The target is a heme-degrading domain-containing protein from Eubacteriales.

Target sequence: MYDEALLKELTELENTVRFDSFDFNDAYALGSALRAAGEKAPKPIAVRIVLDGMILYQSFLPGTDATNNNWMDKKQRTVQLTGTTSLRAAVERELYGAKAPWQHDEEHYAFCGGGFPLYVNGEFRGAAIISGLPHLKDHALLCETVKAYWESKKK

Starting binder sequence: MSDKDILYQLENFHYEVEILLEEAFKIKFGPKEERQKLKNYTKRKFNQMQEKLPGIEKSDNEEIRKLFAVTYELFELAILILELND

Structure prediction before any mutation:
Amino acid sequence: MYDEALLKELTELENTVRFDSFDFNDAYALGSALRAAGEKAPKPIAVRIVLDGMILYQSFLPGTDATNNNWMDKKQRTVQLTGTTSLRAAVERELYGAKAPWQHDEEHYAFCGGGFPLYVNGEFRGAAIISGLPHLKDHALLCETVKAYWESKKK
Amino acid sequence: MSDKDILYQLENFHYEVEILLEEAFKIKFGPKEERQKLKNYTKRKFNQMQEKLPGIEKSDNEEIRKLFAVTYELFELAILILELND
């Protein structure tokens, strides 16, 4: 259920999992980790890493198609507009209603899991995005993998 | 809307209602306020599915018809469980 407890959990995750540095090699490494995680998932996924408006990694496992690409575009637009996970955008809309025009525009914006903001040195720089599982599973797989990568870099 | 996009959205609703149904069973003897809150949320999601996917109970695609029928029944069951102890 989308409630204030979930909103608090998402906010804490987004504020915790932030990078001190993130370059082209990190985009390849994180994207590859997401693809590898998707190879073990029940359904194939598409993966995208965007930094500074550039797609630095994109992969489509066999069985994905243009539908997955369209959902990744929508998730990316939501993350870029809000600076939050695409799931948080859905939770905030449920709790507070659609206050702005973009929150009614489901042709261009996603209100579901599968997009994660990439903050580097305290600044919003991009997004990690997946599509292919039910959206709450997309969110869980994405967050788990991004968090594990972030932890690995702290060593 | 393509059949693949319809199935993708249906799978999302199906997964969510499975979670809602599990939660409904957990709180079926719980406080009325908690049961009503989950019931209202479940009804909103049920309405969203029907608004976003109109007429798919009559789809030519058997996979869509079957998944919709199952998902529809799970929404109804979750609501029924939350009403049993009202």
């Amino acid at each position: 259920m989308y409630d204030e407890a979930l909103l608090k959990e998402l906010t804490e995750l987004e504020n915790t999992v932030r990078f001190d540095s993130f370059d082209f090699n990190d985009a390849y490494a994180l994207g590859s980790a997401l693809r590898a995680a998707g190879e073990k998932a029940p359904k194939p996924i598409a993966v995208r890493i965007v930094l500074d408006g550039m797609i630095l990694y994109q992969s489509f496992l066999p069985g994905t198609d243009a539908t997955n690409n369209n959902w990744m575009d929508k998730k990316q637009r939501t993350v870029q507009l809000t600076g939050t996970t695409s799931l948080r955008a859905a939770v905030e809309r449920e709790l507070y209603g659609a206050k702005a025009p973009w929150q009614h525009d489901e042709e261009h914006y996603a209100f579901c899991g599968g997009g994660f903001p990439l903050y580097v040195n305290g600044e919003f720089r991009g997004a990690a995005i997946i599509s292919g599982l039910p959206h709450l599973k997309d969110h869980a797989l994405l967050c788990e993998t991004v968090k594990a990568y972030w932890e690995s870099k702290k060593k | 809307m393509s059949d693949k996009d319809i199935l993708y959205q249906l799978e999302n609703f199906h997964y969510e209602v499975e979670i809602l149904l599990e939660e409904a069973f957990k709180i079926k003897f719980g406080p009325k306020e908690e049961r009503q809150k989950l019931k209202n949320y479940t009804k909103r999601k049920f309405n969203q599915m029907q608004e976003k996917l109109p007429g798919i109970e009559k789809s030519d695609n058997e996979e869509i018809r079957k998944l919709f029928a199952v998902t529809y029944e799970l929404f109804e069951l979750a609501i029924l469980i939350l009403e049993l102890n009202d």

Every structure here, and every verdict on whether an edit helps, harms or leaves binding alone, is computed rather than measured.

The first design makes the edit Glu11Lys in the binder's first helix, where the glutamate forms a salt bridge with the target's Lys43. The edit is predicted to impair binding severely. No reliable bound arrangement emerges, so there are no new contacts to read. Reversing the charge probably turns an attraction to Lys43 into a repulsion. The starting binder remains the parent sequence, the best so far and the one on which the next edit is made.

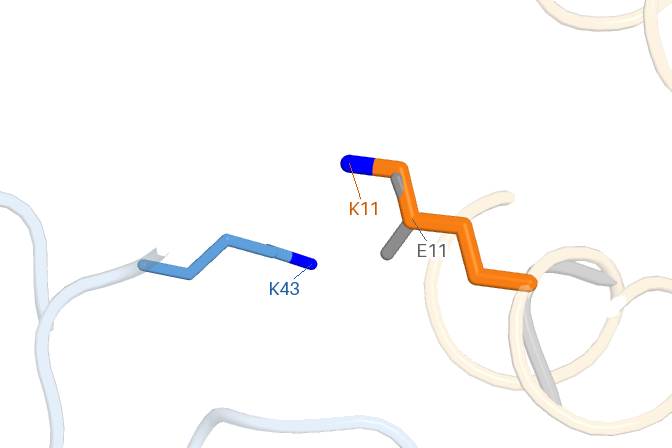
Glu11Lys laid onto the parent's pose beside the target's Lys43, with the old side chain in gray, the new one in orange and the target residue in blue. Throughout, dashed lines are the polar contacts of just the one model drawn; the discussion ignores those that don't recur across predictions.

Glu11Ser replaces the same partner of Lys43 with a small, neutral side chain. The modelled interaction gets much weaker, and again the binder cannot be placed with confidence. Serine brings no positive charge, so repulsion alone cannot account for both results. The simpler inference is that the salt bridge itself matters, and Glu11 stays.

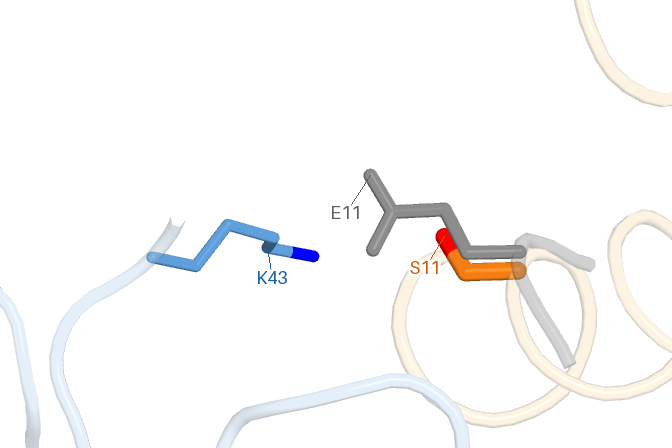
Glu11Ser, shown with the target's Lys43.

One turn further along the first helix, Tyr15Glu changes a residue that rests against the target's Pro134, Leu136 and Lys137. This is expected to enhance affinity greatly. The glutamate still touches Pro134 and Leu136, but also hydrogen-bonds to the backbone of His135, Leu136 and Lys137 and forms a salt bridge with Lys137. A target helix begins at His135, and the exposed backbone NH groups at a helix's start suit a carboxylate, which likely explains the gain. Elsewhere, the binder's Tyr8 gains a hydrogen bond to the target's Lys75, and its Glu16 gains hydrogen bonds to the target's Tyr2 and His135. This design becomes the parent sequence.

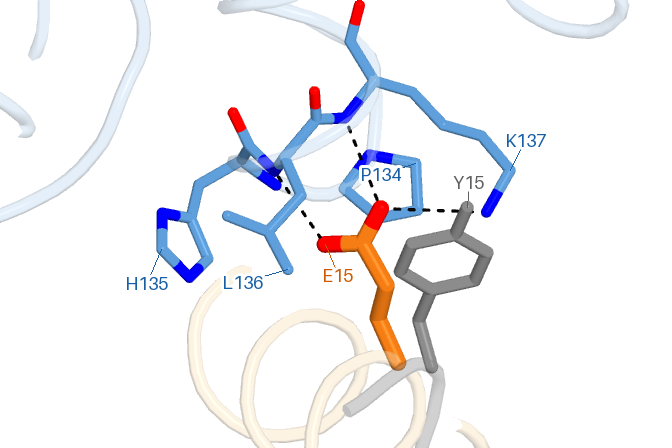
Tyr15Glu, with the target's Pro134, His135, Leu136 and Lys137.

In the binder's second helix, Lys37Asp alters a lysine that lies against the target's Met1. Predicted binding is essentially unchanged. The aspartate only grazes Met1, and the binder's Lys4 stops packing against the target's Asp65. Neither packing contact seems to contribute much, and the parent sequence keeps Lys37.

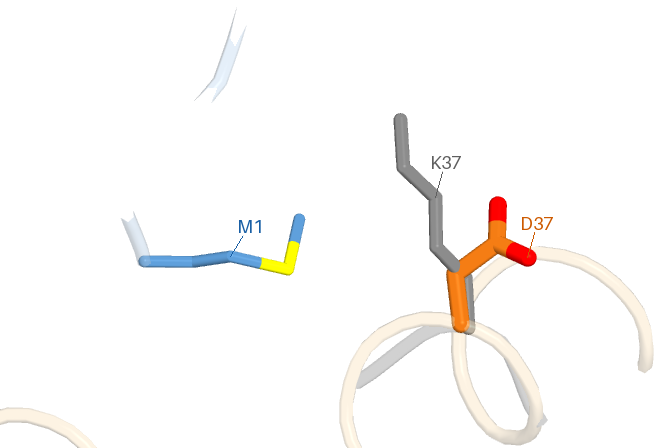
Lys37Asp beside the target's Met1.

Glu16Ala trims a first-helix glutamate that hydrogen-bonds to the target's Tyr2 and His135 and also leans on that histidine. The edit is predicted to diminish binding sharply, and it is dropped. The complex has no dependable pose. Alanine's methyl group cannot make those hydrogen bonds, so a link between the target's N-terminus and its His135 region is presumably lost.

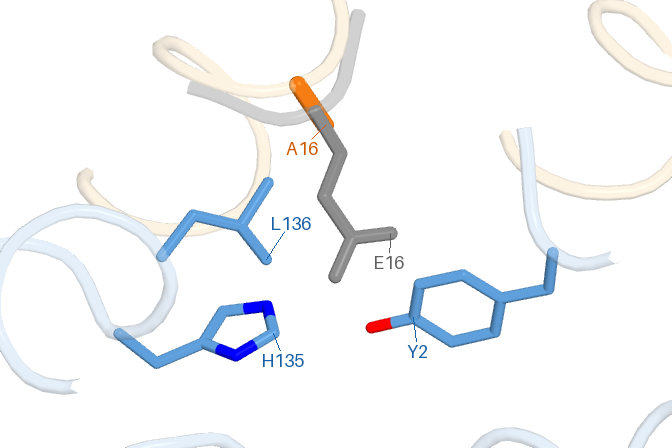
Glu16Ala among the target's Tyr2, His135 and Leu136.

Next comes Arg44Val, at a second-helix position that forms a salt bridge with the target's Glu94. Affinity is expected to fall. Valine hardly reaches Glu94, and the binder's Tyr41 loses its packing against the target's Tyr2. The binder's neighbouring Lys45 picks up a salt bridge to Glu94, but apparently this does not make up for the losses. Arg44 is retained.

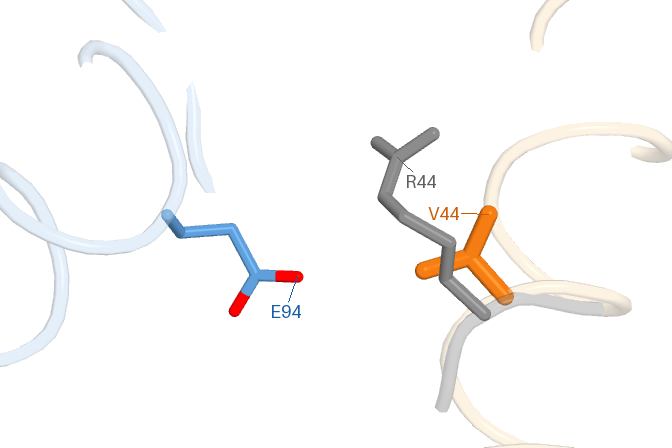
Arg44Val, shown with the target's Glu94.

Tyr41Phe removes the hydroxyl from a second-helix ring that sits against the target's Met1, Tyr2 and Glu94 and hydrogen-bonds to the backbone of Tyr2. This edit is predicted to improve binding. Phenylalanine gives up the hydrogen bond but keeps the same packing partners, while the binder's Glu16 and Lys45 now pack against Tyr2. The ring seems to be the useful part, and removing the hydroxyl may let nearby side chains settle closer. Phe41 joins Glu15 in the parent sequence.

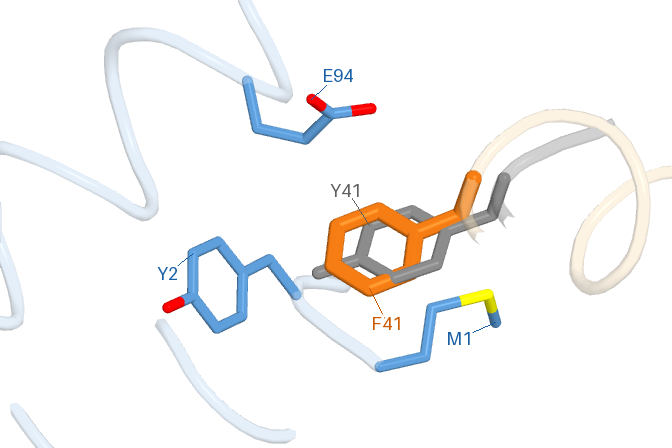
Tyr41Phe, with the target's Met1, Tyr2 and Glu94.

Back on the first helix, Glu23Tyr replaces a glutamate that hydrogen-bonds to the backbone of the target's Met1. The modelled interaction gets weaker. Tyrosine lies against Met1 without that bond, and the binder's Tyr8 gains a hydrogen bond to the target's Ser131. Packing here appears to be a poor exchange for the carboxylate's polar contact, so the edit is not kept.

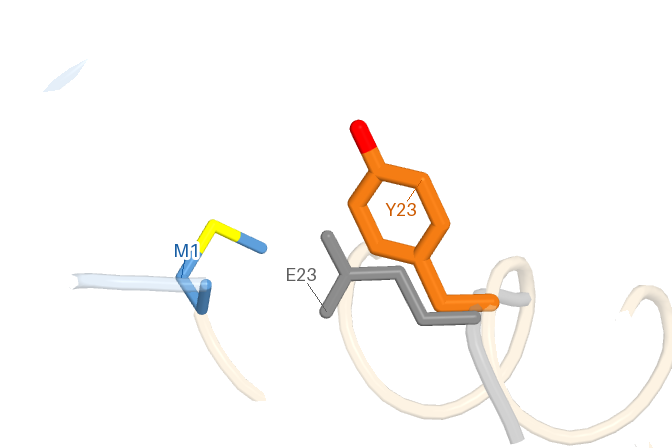
Glu23Tyr beside the target's Met1.

Glu11Asp shortens the binder's acidic partner of the target's Lys43 by one methylene group. Expected affinity stays about level. Aspartate preserves the salt bridge, and the bond from the binder's Tyr8 to the target's Ser131 appears again. Set beside lysine and serine, this suggests that position 11 needs a negative charge but allows some freedom in length. The parent sequence keeps its glutamate.

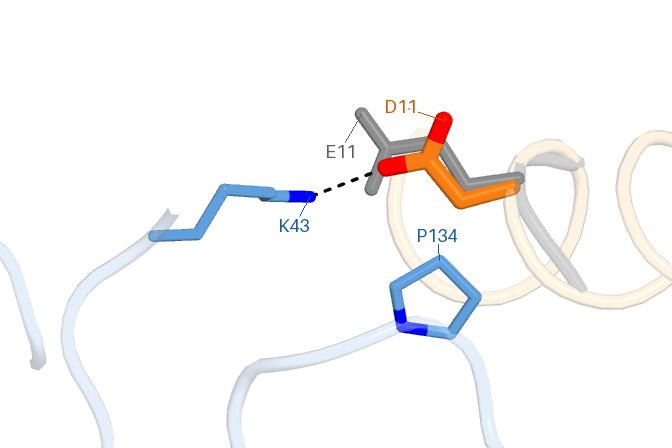
Glu11Asp, with the target's Lys43 and Pro134.

Leu38Met exchanges one hydrophobic side chain for another where the second helix meets the target's Met1. The modelled interaction is about as strong as before. The new methionine makes the same contact, and the binder's Leu20 also comes to rest against Met1. Either nonpolar residue seems adequate here, and Leu38 stays.

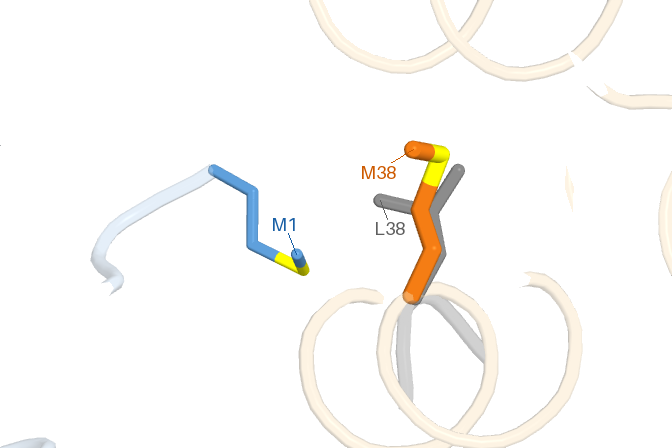
Leu38Met, shown with the target's Met1.

Glu15Pro changes the binder glutamate that touches the target's Pro134 and Leu136, hydrogen-bonds to the backbone from His135 to Lys137 and pairs with the charge of Lys137. It is expected to reduce affinity drastically. No trustworthy complex is obtained. Proline has no carboxylate to offer the target helix and, lacking a backbone NH, may also distort the binder's own helix. This design cannot separate the two effects, and Glu15 remains.

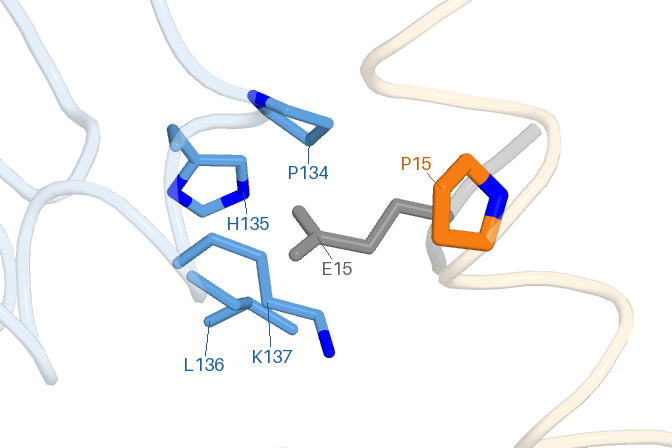
Glu15Pro among the target's Pro134, His135, Leu136 and Lys137.

Ser2Glu lies in the loop at the binder's N-terminus, where serine just brushes the target's Thr67. The edit is predicted to leave binding much as it was. Glutamate finds no lasting partner on the target, which fits a position at the fringe of the interface. The parent sequence is unchanged.

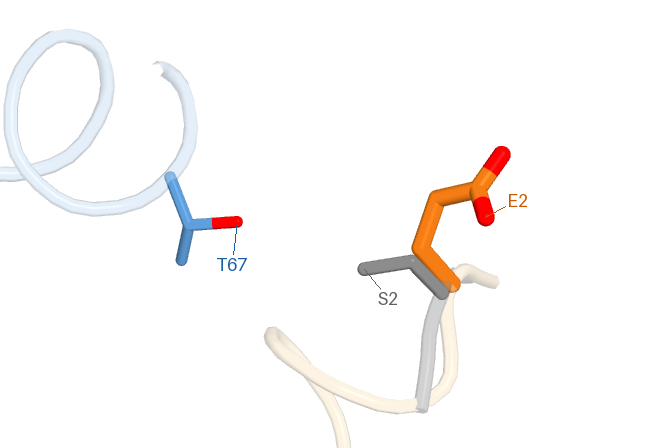
Ser2Glu near the target's Thr67.

Glu23Phe returns to the binder glutamate that hydrogen-bonds to the backbone of the target's Met1. Here the modelled interaction gets far weaker. Phenylalanine makes only glancing contact with Met1, although the binder's Tyr8 again bonds to the target's Ser131. Both aromatic replacements lose the backbone hydrogen bond, the likely common cost. Tyrosine at least packs against Met1, which may be why its predicted penalty is smaller. Glu23 is kept.

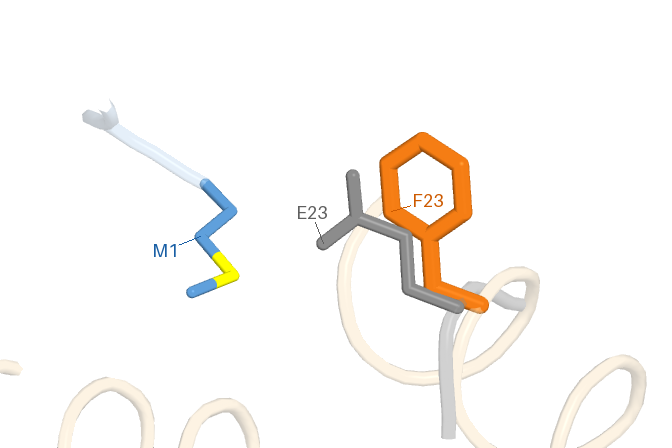
Glu23Phe beside the target's Met1.

Tyr8Asn replaces a first-helix ring that packs against the target's Trp71 and hydrogen-bonds to its Lys75. The edit is predicted to impair binding. Asparagine keeps neither contact and only skims the target's Lys43 and Thr67. Although polar, it is probably too short to reach Lys75, and it lacks a broad surface to lay against tryptophan. Tyr8 stays in the parent sequence.

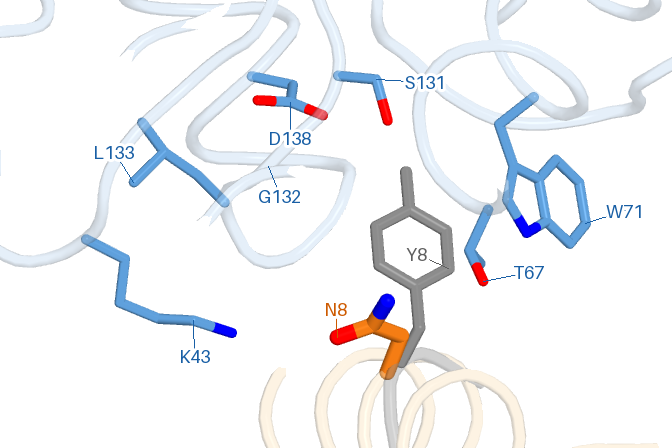
Tyr8Asn, with target residues including Lys43, Thr67, Trp71 and Ser131.

Near the start of the first helix, Lys4Ser changes a lysine that packs against the target's Asp65, forms a salt bridge with it and hydrogen-bonds to the backbone of the target's Gly63. This is predicted to boost binding. Serine hydrogen-bonds to the target's Asp65 and Thr67, while the binder's Tyr8 gains packing against Thr67 and the hydrogen bond to Ser131. That last bond also appears in designs that fare no better or worse than their parent, so it is unlikely to explain the gain alone. More plausibly, a short polar side chain fits this spot more snugly than a long, flexible one. Ser4 is carried forward.

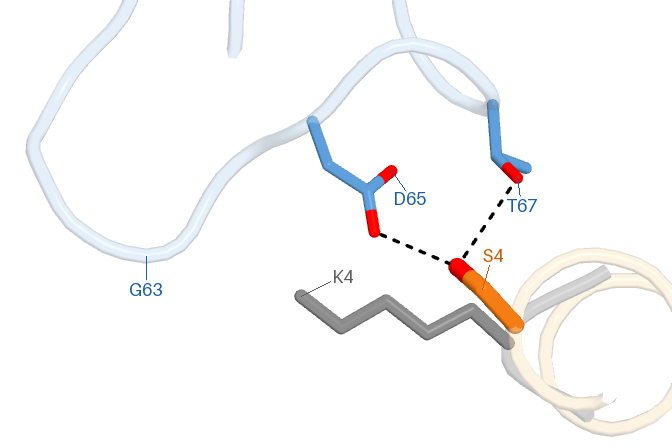
Lys4Ser, with the target's Gly63, Asp65 and Thr67.

Next door, Asp5Leu puts a hydrophobic residue in place of an aspartate that hydrogen-bonds to the target's Trp71. A large drop in affinity is expected. Leucine does pack against Trp71, but the hydrogen bond is gone and the binder's Gln9 loses its own packing on that ring. Tryptophan has a polar NH as well as a greasy face, and this position seems to call for a hydrogen-bond acceptor. Asp5 is retained.

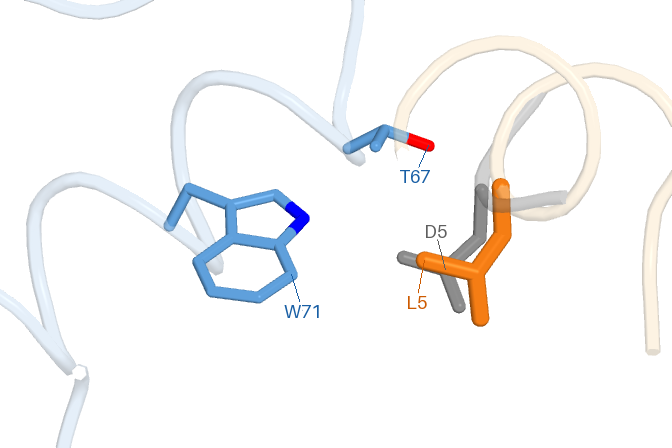
Asp5Leu, shown with the target's Thr67 and Trp71.

Glu16Arg reverses the charge of the binder residue that now both packs against and hydrogen-bonds to the target's Tyr2 and His135. The edit is predicted to diminish binding greatly, and it is discarded. The binder's position on the target becomes uncertain, leaving no contacts to interpret. Since small, neutral alanine and long, positive arginine both fare so poorly, the likely requirement is glutamate's ability to accept hydrogen bonds at this distance.

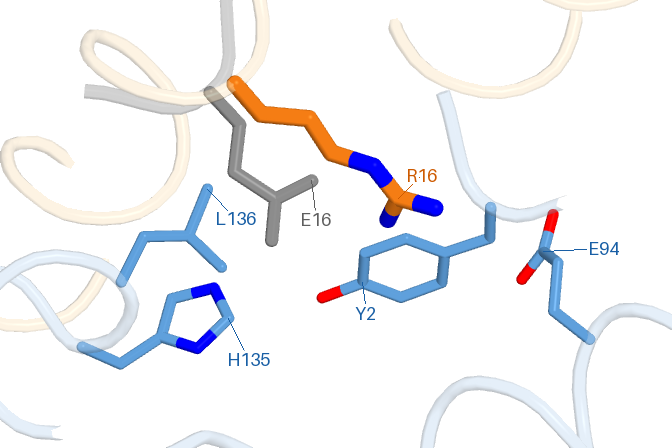
Glu16Arg among the target's Tyr2, Glu94, His135 and Leu136.

The best design overall carries Lys4Ser, Tyr15Glu and Tyr41Phe. It is predicted to bind far better than the starting binder, and its interface is modelled with confidence.

Final binder sequence: MSDSDILYQLENFHEEVEILLEEAFKIKFGPKEERQKLKNFTKRKFNQMQEKLPGIEKSDNEEIRKLFAVTYELFELAILILELND

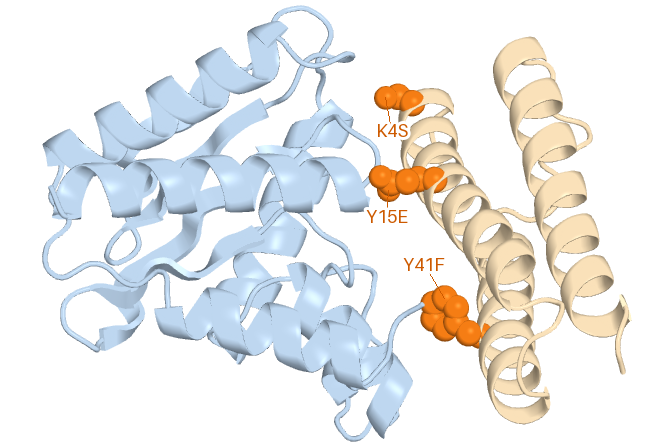
The whole final complex, with the target in pale blue, the binder in pale orange and the side chains that differ from the start as orange spheres.

Against this target, the predictions favor a first helix that presents well-placed acidic side chains. Binder position 15 does best as a glutamate facing the start of the target helix at His135 to Lys137. Position 11 needs a negative charge for the target's Lys43, from either glutamate or aspartate. The binder's Glu16 supplies hydrogen bonds to Tyr2 and His135, its Glu23 to the Met1 backbone, and its Asp5 to Trp71. Alongside these acids, position 8 favors a tyrosine that reaches the target's Trp71 and Lys75, and position 4 a small, polar serine beside Asp65 and Thr67.

On the second helix, the predictions favor phenylalanine at position 41, against the target's Met1, Tyr2 and Glu94, and arginine at position 44 to pair with Glu94. Binder positions 2, 37 and 38 tolerate the replacements tried. The edits to avoid are those that remove or reverse the charge at 11 or 16, put proline at 15, trade the hydrogen bonds at 5 or 23 for hydrophobic or aromatic bulk, or shorten the side chains at 8 or 44 until they no longer reach their partners.